# Side-chain changes in a minibinder against an HTH hxlR-type domain-containing protein

Our target was an HTH hxlR-type domain-containing protein: METNCYDGPHAAENAQKKTDDLARNVIEQIADKWTILVIDALGTHGEMRFSRLRDEVGSVSQKMLTKTLRQLERDGLVTRYVHPVIPPRVDYQLTPLGRSLLDKICGIWDWVEAHMAEMESARRQFDLGEKRTDRAPSNRDAESGSEKRPE

We started from this 91-residue minibinder: GREQVEALERAFPEVERAAEAAIADPDVTLDELDEMLLNIARLRHRSGRLAKRMRAEGDPELHRMFEALYRRQEAVPERVGARIREVERAQ

Predicted starting complex, target first:
């Protein structure tokens, strides 16, 4: 039996808003510029330190990579370990939750690679149709072929 | 397949040229520079995914071709990074 998990109208409304905000944040992270690349690098190579991760992802700025890793850690997709050595070593790795997300992302990439040619063809046909629509009722053609010899 | 290798081989110079143009633009924004880095990184990432697929399918020639694209070493991303630091200091 599913339980009703609210303490009253305001508590339930606040919980729903927080749940909606978290879901939106995760979806936006999936679409975010560097997030997918960071997740994939960690999934492919395993635990690695910041400098190697920066190189694997593609020379992303230190500021942007730090921001991305903080967001991923906050959402439970990445863990950060500070090793007690001199100088201190910080390593990053995917959590089981992060691995699960990467598996879904990989499925999407596989779908895209399998259908890329079909999508490109559809886009090309749409663009050709837009050009024909723009030209068929073209005022430019009407002006040049108006046969107004006023002058 | 081989068509994807050729497409990536054409795409890398295009995104690198756009990045060089952005570096040279005195009015370039941080967002534009970040986009230049990201465009190059996305091609490398796709190359890496395809390299893994070719290894899994047992095609060592295509694997090596995609791996070379994945490990492509270029000065362009480093110059974009330097330009980003310049723009940040001017703000």

The site was largely helical, with target Trp34, Leu37 and Trp109 offering hydrophobic surface amid charged Lys33, Asp40 and Glu113. The binder met it mainly through helix 2. Every structure and binding effect here was inferred by computation, and none was measured.

Mutant 1. The interface after p.His45Phe and p.Arg46Phe, both in helix 2, was predicted to be far less stable. Binder His45 had hydrogen-bonded to target Asp40, and binder Arg46 had formed a salt bridge with target Glu113. Phenylalanine could do neither, but no reliable complex emerged, and the two effects could not be separated.

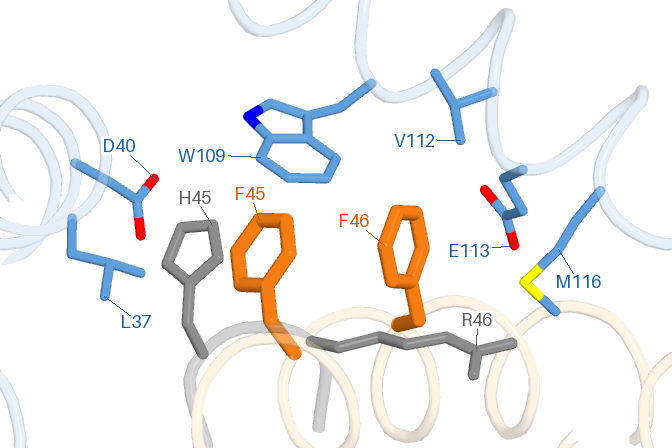
Mutations p.His45Phe and p.Arg46Phe, with old side chains gray, new ones orange, and target residues including Asp40, Trp109 and Glu113 blue. These views use one predicted model apiece and draw its polar contacts as dashes; a bond that most other predictions lack is treated as absent in the text.

Mutant 2. The binder carrying p.Asp34Trp and p.Arg49Gly in helix 2 was modelled as engaging far less strongly than the starting design. Binder Asp34 had bonded with target Lys33 and Trp34, while binder Arg49 had lain against target Trp109 and paired with Glu113. Removing both charges may have cost two anchors, though the mutant's placement was uncertain.

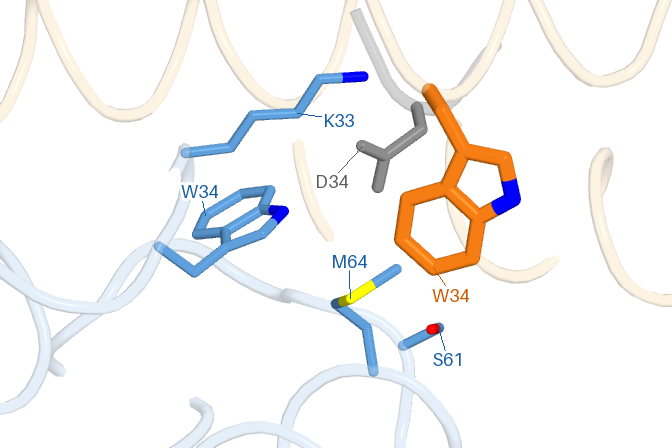
Mutation p.Asp34Trp, overlaid on the earlier pose, near target Lys33 and Trp34.

Mutant 3. Incorporating p.Leu38Val in helix 2 was expected to reduce affinity. Both side chains rested on target Lys33 and Trp34, so the contacts alone did not explain the loss. Perhaps the shorter valine fitted less snugly, or its branching suited the helix less well.

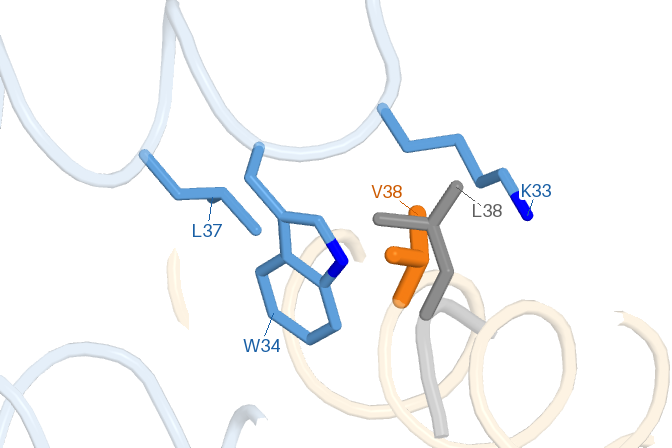
Mutation p.Leu38Val beside target Lys33, Trp34 and Leu37.

Mutant 4. After p.Arg49Trp, the computed interface was less stable. Tryptophan touched target Trp109, Asp110 and Glu113, but gave up arginine's salt bridge to Glu113. Beside two acidic residues, a positive charge was apparently worth more than a broad ring.

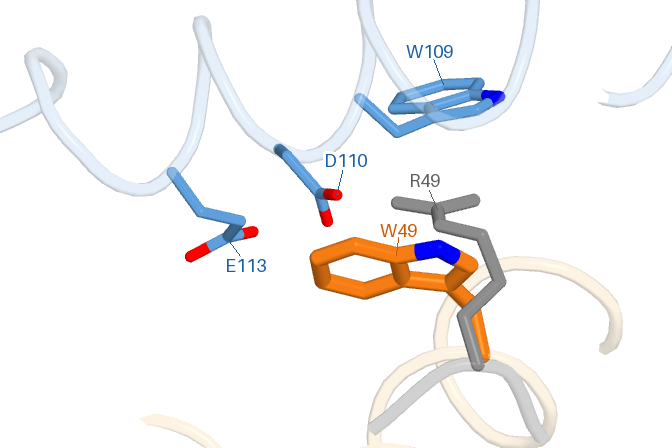
Mutation p.Arg49Trp with target Trp109, Asp110 and Glu113.

Mutant 5. With p.Arg44Gln in helix 2 and p.Tyr70Arg in helix 3, the binder was predicted to engage far less strongly than the best design so far. Binder Arg44 had only grazed target Asp55 and Gly58, and binder Tyr70 had brushed target Glu56. Such faint contacts did not account for the result, and there was no dependable new structure to consult.

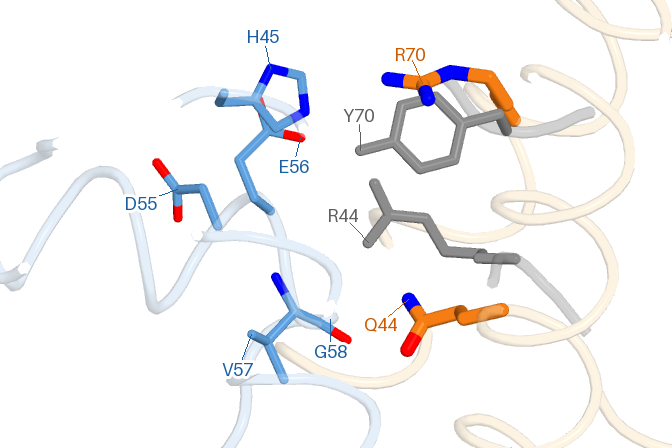
Mutations p.Arg44Gln and p.Tyr70Arg, overlaid on the earlier pose, near target Asp55, Glu56 and Gly58.

Mutant 6. Introducing p.Leu37Glu in helix 2 cut predicted affinity sharply. The binder's leucine had leaned on target Trp34, whereas the mutant found no convincing position. A carboxylate is costly to pull out of water, and probably made a poor partner for that ring.

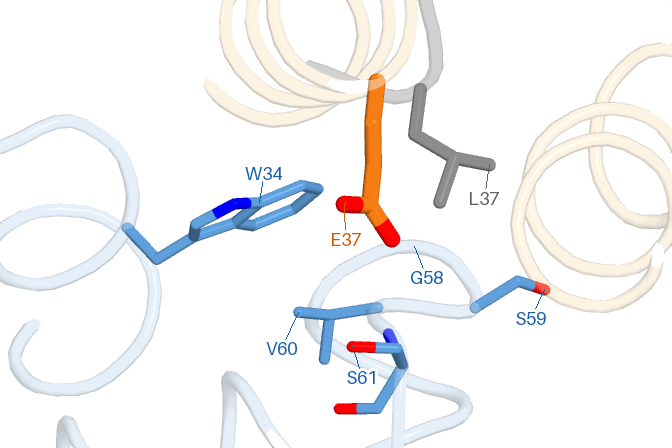
Mutation p.Leu37Glu, overlaid on the earlier pose, near target Trp34, Gly58 and Val60.

Mutant 7. The modelled interface after p.Ala7Val, in helix 1, was more stable. Neither alanine nor valine touched the target consistently in these structures, so the contacts offered no explanation. The mutation was carried forward.

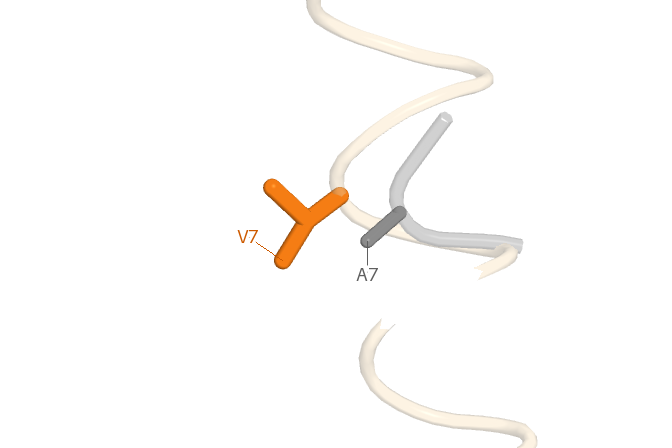
Mutation p.Ala7Val, with no target residue near enough to draw.

Mutant 8. The binder with p.Arg53His in helix 2 and p.Glu88Asn in helix 3 was computed to engage far less strongly than the best design so far. Binder Arg53 had skimmed target Asp110, Glu113 and Ala114, of which histidine reached only Glu113. Binder position 88 lost its light touch on target Lys63. Elsewhere, binder Gln4 and Arg46 lost their bonds to target Glu113, suggesting a wider disturbance that either mutation could have caused.

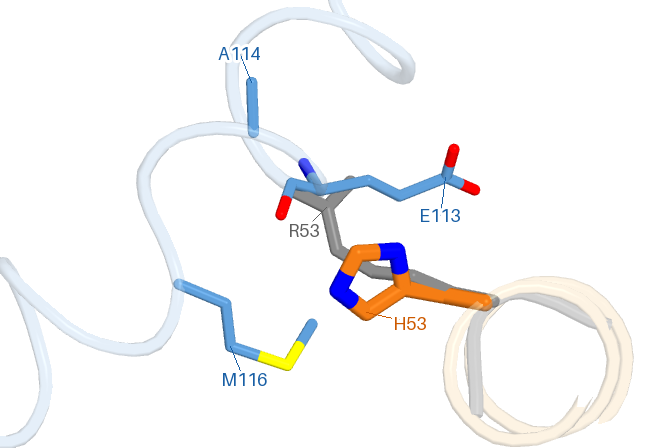
Mutation p.Arg53His, with the old binder overlaid on the new pose, near target Glu113, Ala114 and Met116.

Mutant 9. Incorporating p.Arg46Leu was predicted to boost affinity. The salt bridge to target Glu113 gave way to packing against target Trp109, Val112, Glu113 and Met116, a mostly hydrophobic patch that seemed to suit leucine. Binder Glu3 now met target Ala117, while binder Gln4 touched target Met116 and moved its hydrogen bond to the backbone of target Glu113. Binder Lys52 lost its bond to target Thr44. Leu46 joined Val7 in the best design so far.

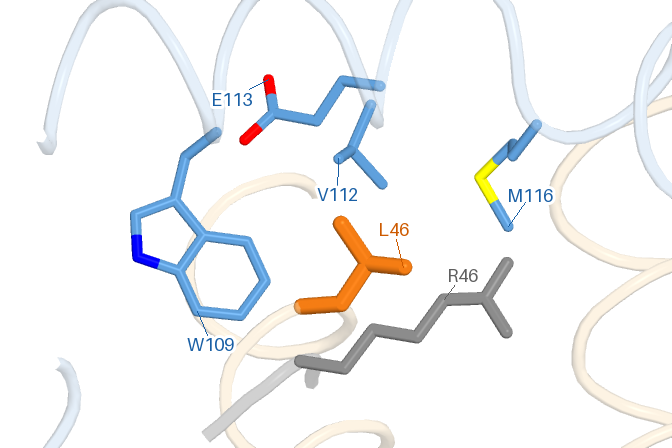
Mutation p.Arg46Leu among target Trp109, Val112, Glu113 and Met116.

Mutant 10. After p.His45Tyr, the predicted interface was far less stable. Tyrosine kept histidine's packing against target Leu37, Asp40 and Trp109, but lost the hydrogen bond to Asp40. Its longer reach probably left its hydroxyl poorly placed for that bond.

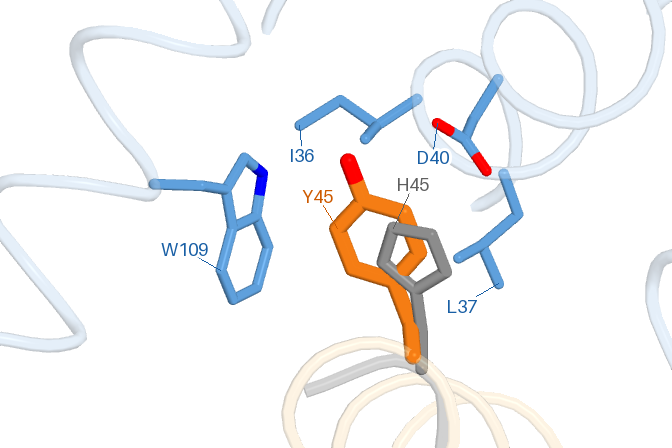
Mutation p.His45Tyr beside target Leu37, Asp40 and Trp109.

Mutant 11. The p.Asp34Tyr and p.His45Trp mutant was modelled as engaging far less strongly than the best design so far. Binder Trp45 kept the hydrogen bond to target Asp40 and added contact with target Ala41. Binder Tyr34 still touched target Met64, but lost aspartate's bonds to target Lys33 and Trp34. That made position 34 a reasonable suspect, although neither mutation was tested alone.

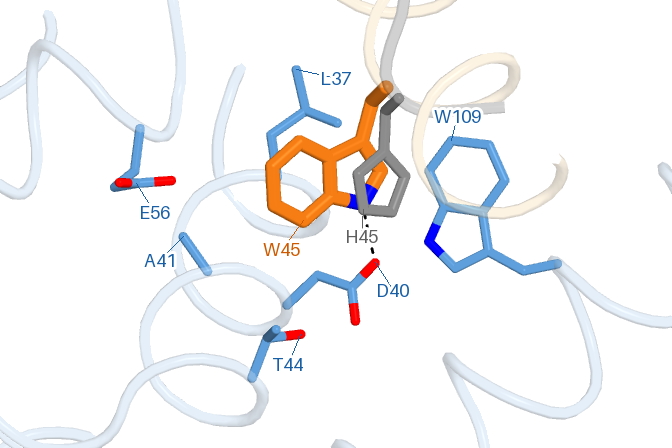
Mutation p.His45Trp with target Leu37, Asp40, Ala41 and Trp109.

Mutant 12. Introducing p.Val7Ala, a return to the starting residue, reduced expected affinity. By now, binder Val7 was nestled against target Met116, Ala117 and Glu120, whereas alanine hardly reached the first two. Valine's extra methyl groups apparently filled useful space, and it stayed.

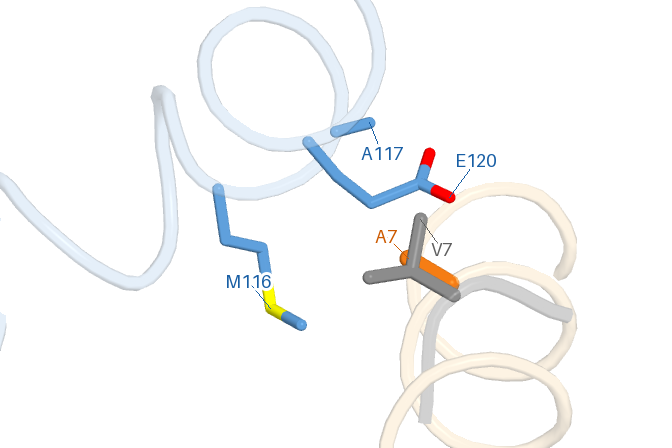
Mutation p.Val7Ala facing target Met116, Ala117 and Glu120.

Mutant 13. The interface after p.Arg42Leu in helix 2 and p.Pro77Val in helix 3 was computed to be more stable. Binder Leu42 settled against target Leu37 and Trp109, which arginine had only brushed. Binder Val77 rested on target Gly58, and removing proline may also have steadied its helix. Meanwhile, binder Asp34 left target Lys33 and Trp34 to hydrogen-bond with target Ser61, which binder Leu30 now touched too. Both mutations were kept, their separate contributions unknown.

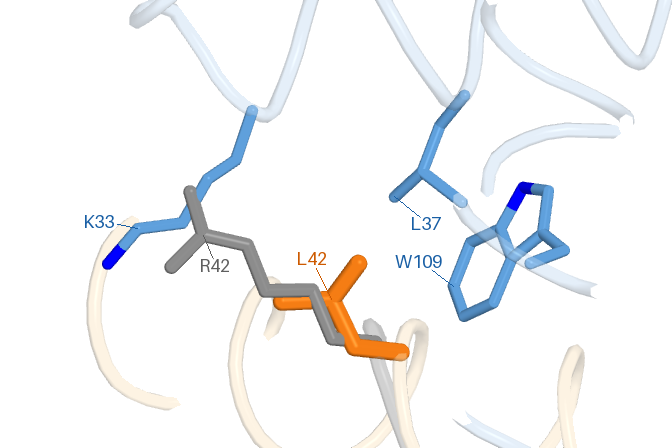
Mutation p.Arg42Leu near target Lys33, Leu37 and Trp109.

Mutant 14. With p.Arg10Lys in helix 1 and p.Asp34Ala, the binder was predicted to engage far less strongly than the best design so far. Binder Lys10 lost arginine's salt bridge to target Glu120 yet remained near the like-charged target Arg124. Binder Ala34 could not keep aspartate's hydrogen bonds to target Ser61, and binder Leu30 lost that serine as well. Either mutation could have mattered.

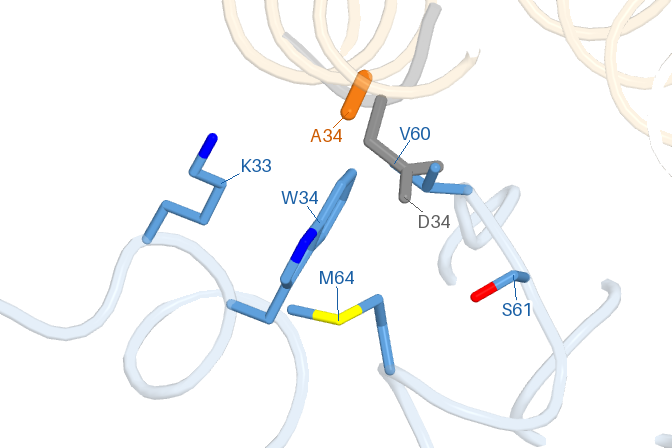
Mutation p.Asp34Ala with target Lys33, Trp34, Val60 and Ser61.

Mutant 15. Incorporating p.Val77Gly left predicted affinity about the same. Contact with target Gly58 disappeared, and binder Leu30 and Asp34 let go of target Ser61, but the aspartate regained target Lys33 and Trp34. The two arrangements may have been of similar value, and valine's packing looked dispensable. With no clear gain, the binder retained Val77.

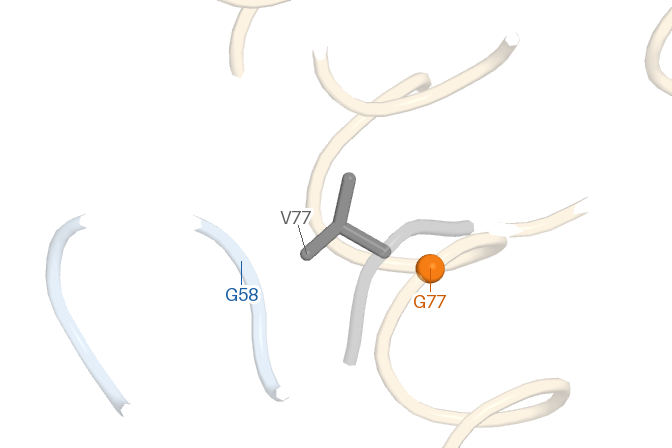
Mutation p.Val77Gly beside target Gly58.

Mutant 16. After p.Val7Asn and p.Leu42Val, the modelled interface was less stable. The binder's polar Asn7 only skimmed target Met116 and Ala117, where valine had packed. Binder Val42 still reached target Trp109 but fell short of target Leu37. Both mutations thinned hydrophobic contact, a plausible cause, though neither was isolated.

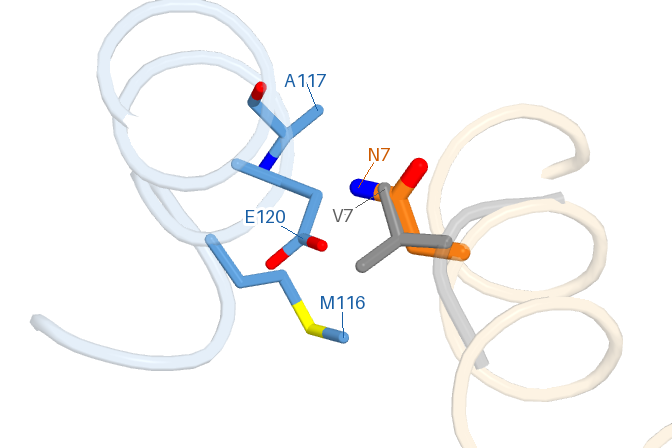
Mutation p.Val7Asn near target Met116, Ala117 and Glu120.

The best design overall was therefore mutant 13, carrying p.Ala7Val, p.Arg42Leu, p.Arg46Leu and p.Pro77Val. It was predicted to bind far better than the start, with a confidently modelled interface.

Its sequence was: GREQVEVLERAFPEVERAAEAAIADPDVTLDELDEMLLNIALLRHLSGRLAKRMRAEGDPELHRMFEALYRRQEAVVERVGARIREVERAQ

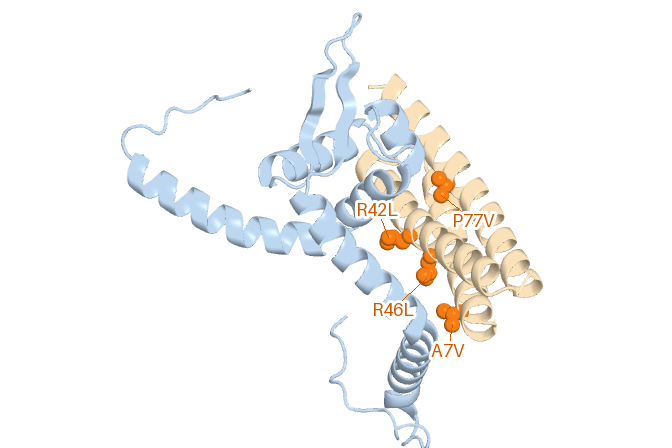
The whole final complex, with the target pale blue, the binder pale orange, and side chains that differ from the start as orange spheres.

So what did this target want from a binder? The predictions favored aliphatic side chains on its hydrophobic surfaces: binder Leu37 and Leu38 on target Trp34, binder Leu46 against target Trp109, Val112 and Met116, and binder Val7 against target Met116 and Ala117. Binder Leu42 fitted that pattern, though it was only ever changed alongside another residue. Binder position 77 accepted valine or glycine.

Around that core, they favored well-placed polar groups: binder His45 bonded to target Asp40, and binder Arg49 facing target Asp110 and Glu113. Paired mutations also suggested keeping binder Asp34, partnered with either target Ser61 or target Lys33 and Trp34. On the binder, the predictions argued against glutamate at position 37, shorter side chains at 7 and 38, and bulky aromatic replacements at 45 and 49.